# Fifteen Questions for an Antibody Against a Phage Integrase Domain

The target is the phage integrase N-terminal SAM-like domain-containing protein from Bradyrhizobium, and the binder is an antibody Fv.

Target sequence: MTDEAMSPLRRCMIEDMTIRKFAPKTQHDYVQRVKSFAAFLGRSPDTASFEDVRRYQLHLAASGVGVPTINQTVSTLRFFFRVTLKRHEIVEHNR

Starting design, which is the first reference: VH: EVQLQQFGAELVKPGASVKISCKASGYTFTSYNIDWVKQSHGKSLEWIGDISLILDDIVYNQKFKGKATLTVDKSSSTAYMELRSLTSEDTAIYYCARDGRGSMDHWGQGTSVTVSS VL: DIVMTQSPSSLSVSAGEKVTMSCKSSQSLLLSTYRGNLLAWYQQKPGQPPKLLISGASTRASGVPDRFTGSGSGTDFTLTISSVQAEDLAVYYCQNDDPFSSTFGAGTKLELK

Backbone model:
């Protein structure tokens, strides 16, 4: 993933959380969880498909992390896809 | 061409349930949300909720929790909404719409649900 | 829930006239300066489903004529039709486009004299 792709999304996500009055610790944790998801994908997280999100959730379950960690990650991804990517245009591939 | 196909009319008795369908075509079904909207005769639009195909996750308007159940069949690119415990207040046109990262940019023709006394 | 208040409830105008209608929200709909507002406008002609006109308060949807202009920010929004045509007879709805709790205004009905 490139710094340019993550920097704009990171800024959007921080703005979204700031407007919604998330505590600084919560904002840090959300950013770190999206970074972990992007690291798993090997590309910018805004490019994720349904299959990518499912694969990551299965990866977390198989790695033995507890239910609280899985729930926190689901909450973070829900915020990312539903809030931060709102009005962030997806460029569809010609395939 | 993006299309959301809904079928015309359902006449149902009070206390029954109805399940209405929304068949999508012309786009990658799993890349968008499907929203559901109620419109009672002579009234405004009410958002019922949506299902995110990317997240496999549902958000309901609190007013419709317990009334509506949203599901999808990804293999047939079809979204469903079930309305339970029907009353005359549920008589309305119900629309499905595609919602991505913008707004509801394509709408079905609506299914008219009439709950007879 | 964010309350969306539209005014007037109806307008009667002649073809070619400029039309302006208002939508106010009970809370700010601004996401950010560059992503804009969570505000959409829809047109609903008799017997048809709603059709998206404007997203982000001011961005025209594909295929929407340029006589339709959305403006405003925060809590005060306006839809303008610069020269009304017969085909513009419809009810116009504004929407709080929030991903978790979306609400619509009551609509403004546009009629021709």
């Amino acid at each position: 993933m490139t710094d340019e792709a993550m920097s704009p999304l990171r800024r959007c996500m921080i703005e979204d959380m700031t407007i919604r009055k998330f505590a600084p610790k919560t904002q840090h944790d959300y950013v770190q969880r999206v970074k972990s998801f992007a690291a798993f994908l090997g590309r910018s997280p805004d490019t994720a498909s349904f299959e990518d999100v499912r694969r990551y959730q299965l990866h977390l379950a198989a790695s033995g992390v507890g239910v609280p960690t899985i729930n926190q990650t689901v909450s973070t991804l829900r915020f990312f896809f539903r809030v931060t990517l709102k009005r962030h245009e997806i460029v569809e591939h010609n395939r | 061409e993006v299309q959301l196909q809904q079928f015309g009319a359902e006449l149902v008795k009070p206390g029954a349930s109805v399940k209405i369908s929304c068949k999508a075509s012309g786009y990658t079904f799993t890349s968008y949300n499907i929203d559901w909207v109620k419109q009672s005769h002579g009234k405004s639009l009410e958002w019922i909720g949506d299902i995110s195909l990317i997240l496999d996750d549902i958000v309901y308007n609190q007013k419709f929790k317990g009334k509506a159940t949203l599901t999808v069949d990804k293999s047939s690119s079809t979204a469903y909404m079930e309305l339970r415990s029907l009353t005359s207040e549920d008589t309305a046109i119900y629309y499905c719409a595609r919602d991505g990262r913008g707004s509801m940019d394509h709408w079905g023709q609506g299914t008219s649900v009439t709950v007879s006394s | 829930d964010i309350v969306m208040t539209q005014s007037p409830s109806s307008l009667s105008v002649s073809a070619g006239e400029k039309v302006t209608m208002s939508c106010k929200s009970s809370q700010s709909l601004l996401l950010s300066t560059y992503r804009g507002n969570l505000l959409a406008w829809y047109q609903q002609k008799p017997g048809q489903p709603p059709k998206l006109l404007i997203s982000g308060a001011s961005t025209r949807a594909s295929g929407v004529p340029d006589r339709f202009t959305g403006s405003g920010s925060g809590t005060d929004f306006t839809l303008t039709i610069s020269s009304v045509q017969a085909e513009d007879l419809a009810v116009y709805y504004c929407q709080n486009d929030d991903p978790f709790s979306s609400t619509f205004g009551a609509g403004t009905k546009l009629e021709l004299k």

Every structure and every verdict below is computed; none has been tested by experiment.

## Light-chain L30Y, L31P and Y34V

Problem: Three substitutions enter CDR-L1 together. Leu30 grazes target Ile19, Leu31 lightly touches Asp16, Ile19, Lys86 and Arg87, and Tyr34 packs against Cys12. What happens when they become Tyr, Pro and Val?

Solution: The variant is disfavored by the calculation, so the reference stays. Tyr30 does pack on Ile19, and Val34 reaches Pro8, Arg11 and Cys12. But the side chain of neighboring light-chain Arg35 loses its hydrogen bonds to the target backbone at Val83, Thr84 and Lys86, which probably costs more than the new packing returns. The three substitutions cannot be judged separately.

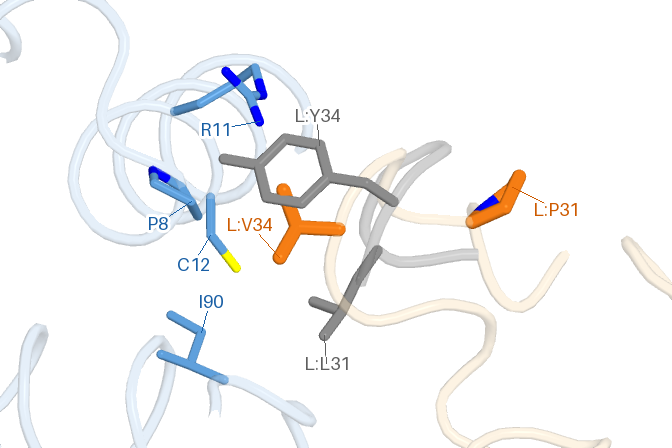
Light-chain Y34V and L31P near target Pro8, Arg11, Cys12 and Ile90, with the old side chains in gray, the new ones in orange and the target's in blue. Each close-up shows one of several predicted models, with close polar atoms joined by dashes; the text follows the consensus of the predictions, so the two can differ.

## Heavy-chain G102S

Problem: In CDR-H3, the backbone of Gly102 hydrogen-bonds to target Lys86. Does adding a small polar side chain here matter?

Solution: By the score, the variant is level with the reference, which is kept. Ser102 loses the bond to Lys86 and only brushes Arg87. The contacts alone would suggest a loss, so they do not explain the tie.

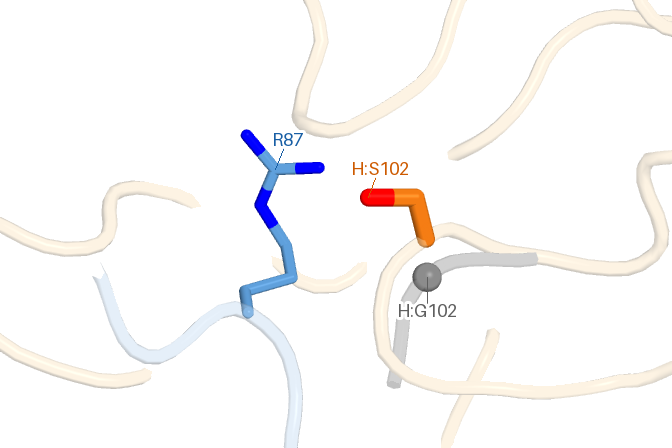
Heavy-chain G102S beside target Arg87.

## Heavy-chain S52L and G102S, light-chain R35N

Problem: Heavy-chain Ser52, in CDR-H2, makes slight contact with target Arg82. Gly102 again offers its backbone to Lys86. Light-chain Arg35 forms a salt bridge with Asp16 and hydrogen-bonds to the target backbone at Val83, Thr84 and Lys86. What is the net effect of changing all three?

Solution: The variant is superior by the score and becomes the reference, carrying all three substitutions. Leu52 now packs on Phe81 and Arg82, a plausible benefit of a larger, greasy side chain. Ser102 has only a glancing contact with Glu89, and Asn35 holds nothing steadily. Which substitution earns the gain is not yet clear.

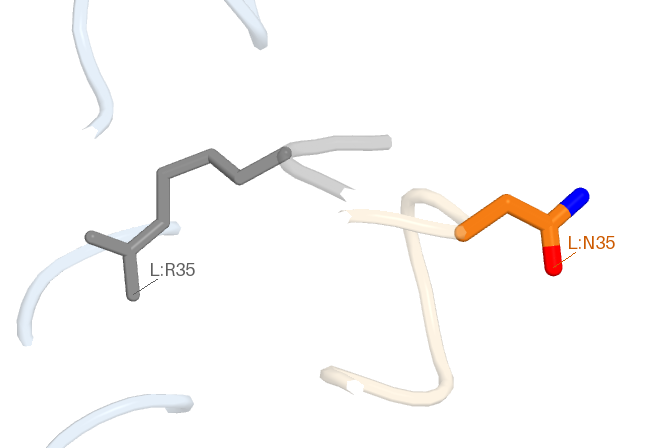
Light-chain R35N, with the old binder laid onto the new pose and no target residue close enough to be drawn.

## Light-chain N35R

Problem: Asn35 in CDR-L1 has no lasting contact with the target. What does putting arginine back do, with heavy-chain Leu52 and Ser102 kept in place?

Solution: Arginine is favored by the calculation, and the reference now carries Arg35, Leu52 and Ser102. The side chain regains its salt bridge with target Asp16 and its hydrogen bonds to the backbone of Val83, Thr84 and Lys86. A long, positively charged side chain likely suits this acidic spot better than a short neutral one. The previous gain therefore seems to have come despite R35N. Since G102S alone made no difference, S52L is the likelier source, though it is never tried alone.

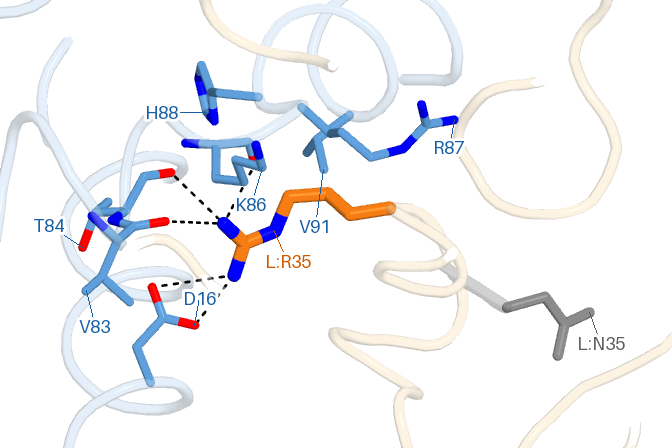
Light-chain N35R near target Asp16, Val83, Thr84, Lys86, Arg87, His88 and Val91.

## Heavy-chain V59W

Problem: Val59, in CDR-H2, packs on target Arg82. Can a large aromatic ring do more?

Solution: The score puts the two on a par, and the reference keeps Val59. Trp59 packs on Arg78 instead of Arg82, so one arginine contact seems to be exchanged for another.

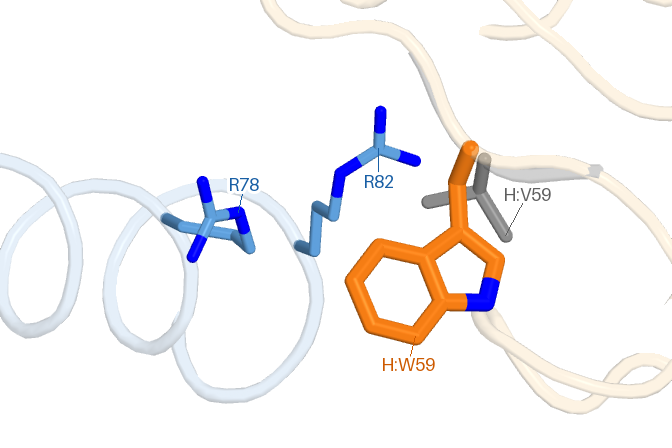
Heavy-chain V59W near target Arg78 and Arg82.

## Heavy-chain D99S

Problem: Asp99 in CDR-H3 has a salt bridge with target Lys86 in the starting design, but only a faint contact with it in the current reference. What follows if the charge is removed?

Solution: The variant is superior by the score, and Ser99 joins the reference. Ser99 itself has no steady contact with the target, but the backbone of adjacent Gly100 now hydrogen-bonds to Lys86. That new bond may contribute, though it is thin evidence for the whole improvement.

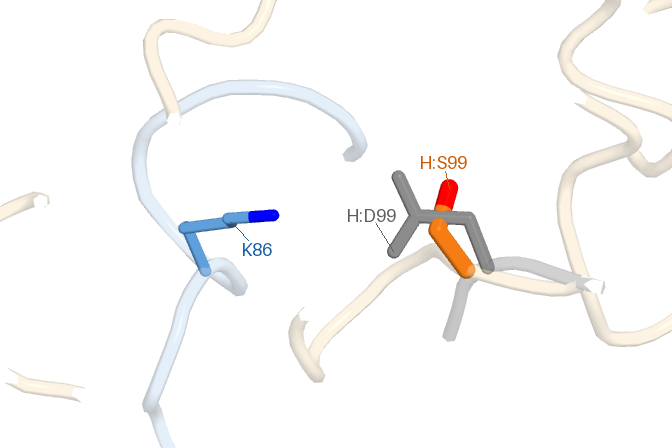
Heavy-chain D99S beside target Lys86.

## Light-chain F100V

Problem: Phe100 in CDR-L3 packs on target Arg78, Arg82 and Val83. How much of that ring is needed?

Solution: Valine comes out even with phenylalanine by the score, so the reference is unchanged. Val100 merely skims Arg82. The lost packing has no visible price, and the contacts do not say why.

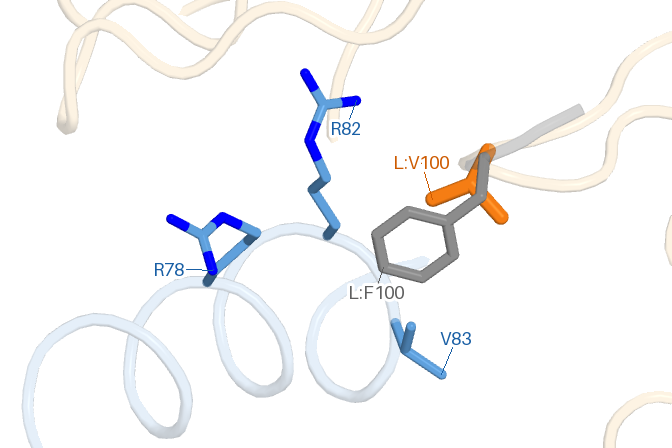
Light-chain F100V near target Arg78, Arg82 and Val83.

## Light-chain F100N

Problem: The same Phe100, packed on the same three target residues, is now replaced by a polar side chain. Does polarity change the answer?

Solution: Neither residue is preferred by the calculation, and Phe100 remains. Asn100 hydrogen-bonds to Arg78, which may make up for the missing ring.

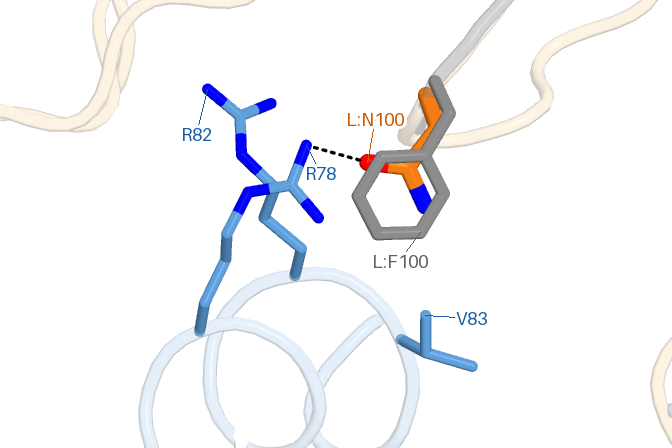
Light-chain F100N near target Arg78, Arg82 and Val83.

## Light-chain D97P

Problem: Asp97, also in CDR-L3, forms a salt bridge with target Lys86. What if a rigid, uncharged proline takes its place?

Solution: This variant is strongly disfavored by the calculation, and the reference keeps Asp97. Pro97 has no steady contact. The heavy-chain backbone bonds from Gly100 and Ser102 to Lys86 disappear too, although Ser99 gains a hydrogen bond to that lysine. Losing a negative charge opposite a positive one is the likely core of the problem.

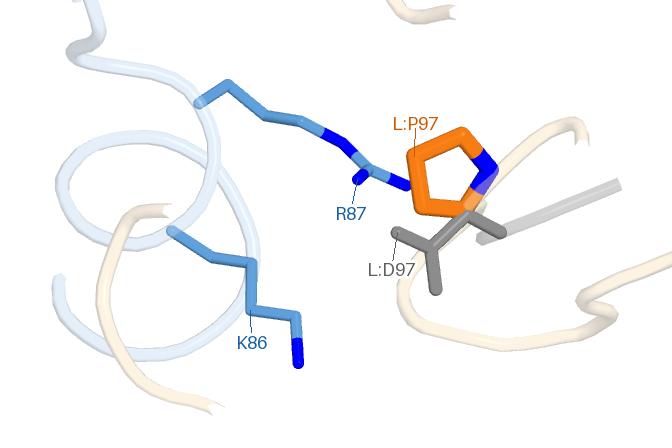
Light-chain D97P near target Lys86 and Arg87.

## Heavy-chain G100Y

Problem: Gly100 in CDR-H3 has no side chain, and its backbone hydrogen-bonds to target Lys86. Is there a use for a large aromatic group here?

Solution: The variant is inferior by the score, and glycine stays in the reference. Tyr100 finds no steady contact, the Lys86 bond from this position is lost, and heavy-chain Leu52 and Ile54 give up some packing. The added bulk probably disturbs more than it contributes.

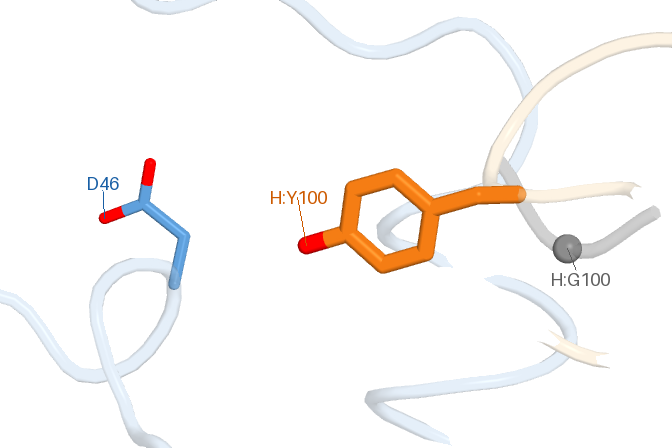
Heavy-chain G100Y near target Asp46.

## Light-chain F100L

Problem: Phe100 packs on target Arg78, Arg82 and Val83. Will a greasy side chain without a ring serve as well?

Solution: Leucine matches phenylalanine by the score, and the reference stands. Leu100 still packs on Arg82 and Val83 but not on Arg78. Like valine and asparagine before it, it suggests that this position is tolerant.

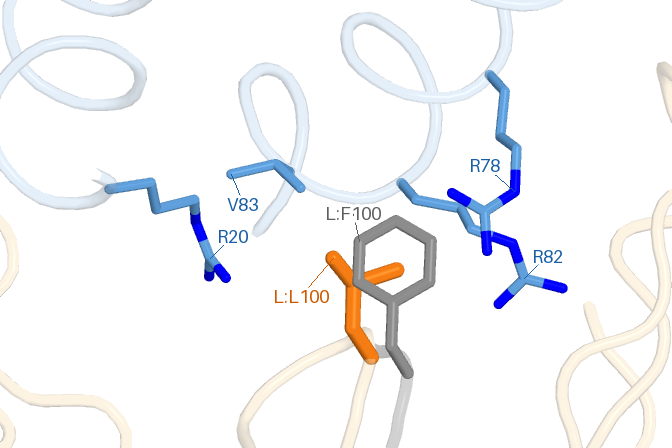
Light-chain F100L near target Arg20, Arg78, Arg82 and Val83.

## Heavy-chain S102Q

Problem: Ser102 in CDR-H3 now hydrogen-bonds to target Lys86 through its backbone. What does a longer polar side chain change?

Solution: Nothing that the score registers; the reference keeps Ser102. Gln102 makes the same backbone bond to Lys86, which fits a contact that does not rely on the side chain.

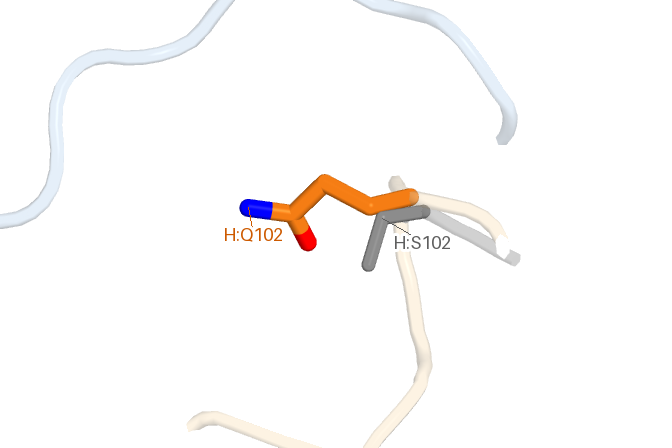
Heavy-chain S102Q, with no target residue close enough to be drawn.

## Heavy-chain D50N

Problem: Asp50 in CDR-H2 forms a salt bridge with target Arg82. Asparagine is similar in size but uncharged. Is the charge essential?

Solution: The calculation favors neither, and Asp50 stays. Asn50 hydrogen-bonds to Arg82, so a polar link survives. Heavy-chain Asp57 also pairs with this arginine, which may soften the loss of one charge.

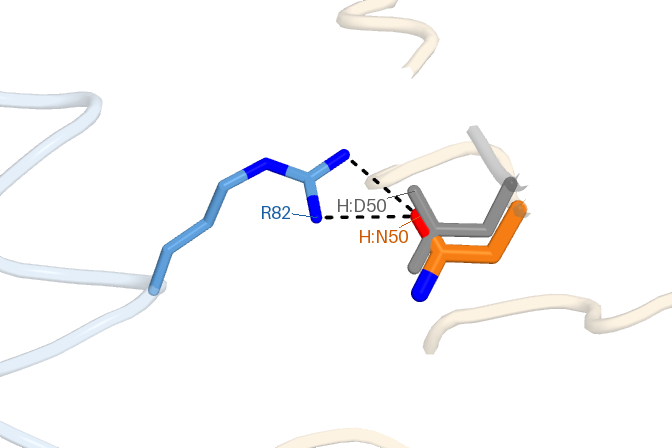
Heavy-chain D50N beside target Arg82.

## Heavy-chain L55N, light-chain Y34R and F100A

Problem: Heavy-chain Leu55, in CDR-H2, packs on target Val74, Leu77 and Arg78. Light-chain Tyr34 packs on Val91, and Phe100 on Arg78, Arg82 and Val83. What becomes of the interface when all three change?

Solution: The variant is far inferior by the score, and the reference is retained. Asn55 makes only weak contacts, Arg34 packs on Ile90, and Ala100 touches nothing steadily. Swapping greasy Leu55 for a polar residue on a largely greasy patch is a likely contributor. Position 100 tolerated three other replacements, but alanine was not among them, so the blame cannot be divided.

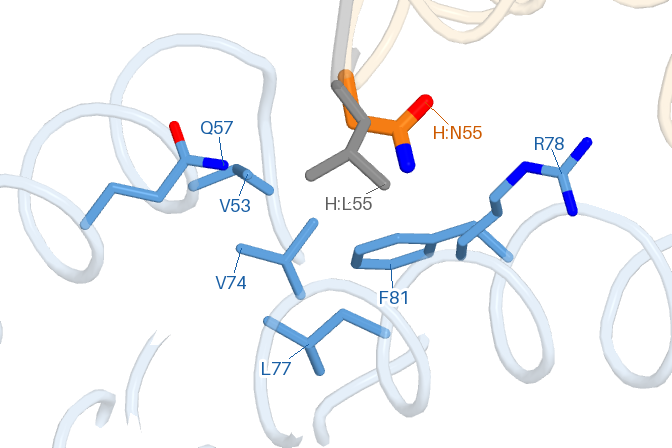
Heavy-chain L55N near target Val53, Gln57, Val74, Leu77, Arg78 and Phe81.

## Light-chain L31E

Problem: Leu31 in CDR-L1 packs on target Lys86. With positive charges nearby, can glutamate do better?

Solution: Glutamate is disfavored by the calculation, and Leu31 is kept. Glu31 does form a salt bridge with Arg20, but it also sits close to Asp16, whose like charge probably repels it. The packing on Lys86 is gone, as is the heavy-chain Gly100 backbone bond to that residue.

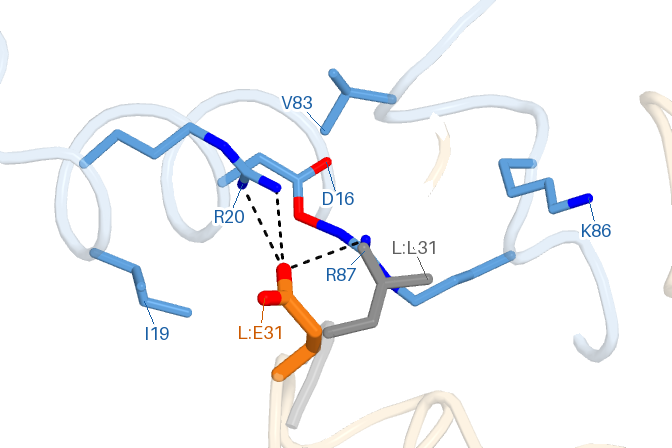
Light-chain L31E near target Asp16, Ile19, Arg20, Val83, Lys86 and Arg87.

## The best design and what this target wants

The overall best is the starting design with heavy-chain S52L, D99S and G102S. It is far superior to the start by the score.

Final design: VH: EVQLQQFGAELVKPGASVKISCKASGYTFTSYNIDWVKQSHGKSLEWIGDILLILDDIVYNQKFKGKATLTVDKSSSTAYMELRSLTSEDTAIYYCARSGRSSMDHWGQGTSVTVSS VL: DIVMTQSPSSLSVSAGEKVTMSCKSSQSLLLSTYRGNLLAWYQQKPGQPPKLLISGASTRASGVPDRFTGSGSGTDFTLTISSVQAEDLAVYYCQNDDPFSSTFGAGTKLELK

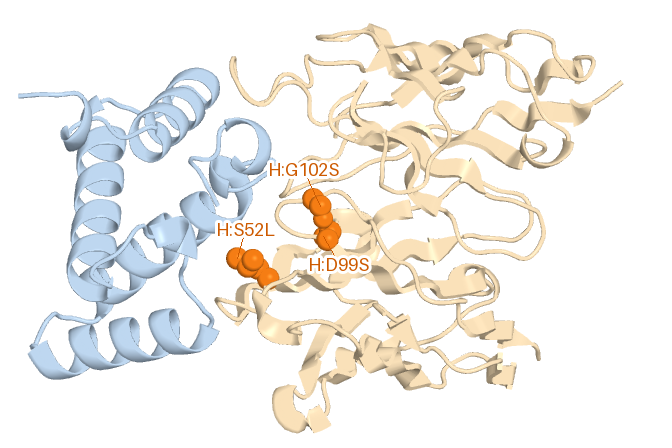
The whole final complex, with the target in pale blue, the binder in pale orange and the side chains that differ from the start as orange spheres.

The predictions favor a binder that meets this target's greasy helix surface and its positive charges together. In heavy-chain CDR-H2, greasy side chains at 52, 54 and 55 cover Phe81, Leu77 and their neighbors; the support for 52 and 55 comes only from combined substitutions, and 54 is never varied. Asp50 and Asp57 face Arg82, though asparagine serves equally well at 50.

In CDR-H3, keep position 100 small: glycine is predicted to beat tyrosine. Serine is preferred to aspartate at 99, while 102 accepts glycine, serine or glutamine, at least in the contexts tried.

On the light chain, Arg35 has the clearest support, since its long positive side chain reaches Asp16 and the nearby target backbone. Asp97 opposite Lys86 is worth keeping, although only proline has been tried there. Leu31 should not become glutamate beside Asp16. Position 100 leaves room for choice among phenylalanine, leucine, valine and asparagine.

Avoid, then, removing Arg35, placing proline at light-chain 97, adding bulk at heavy-chain 100, or bringing negative charge up to Asp16.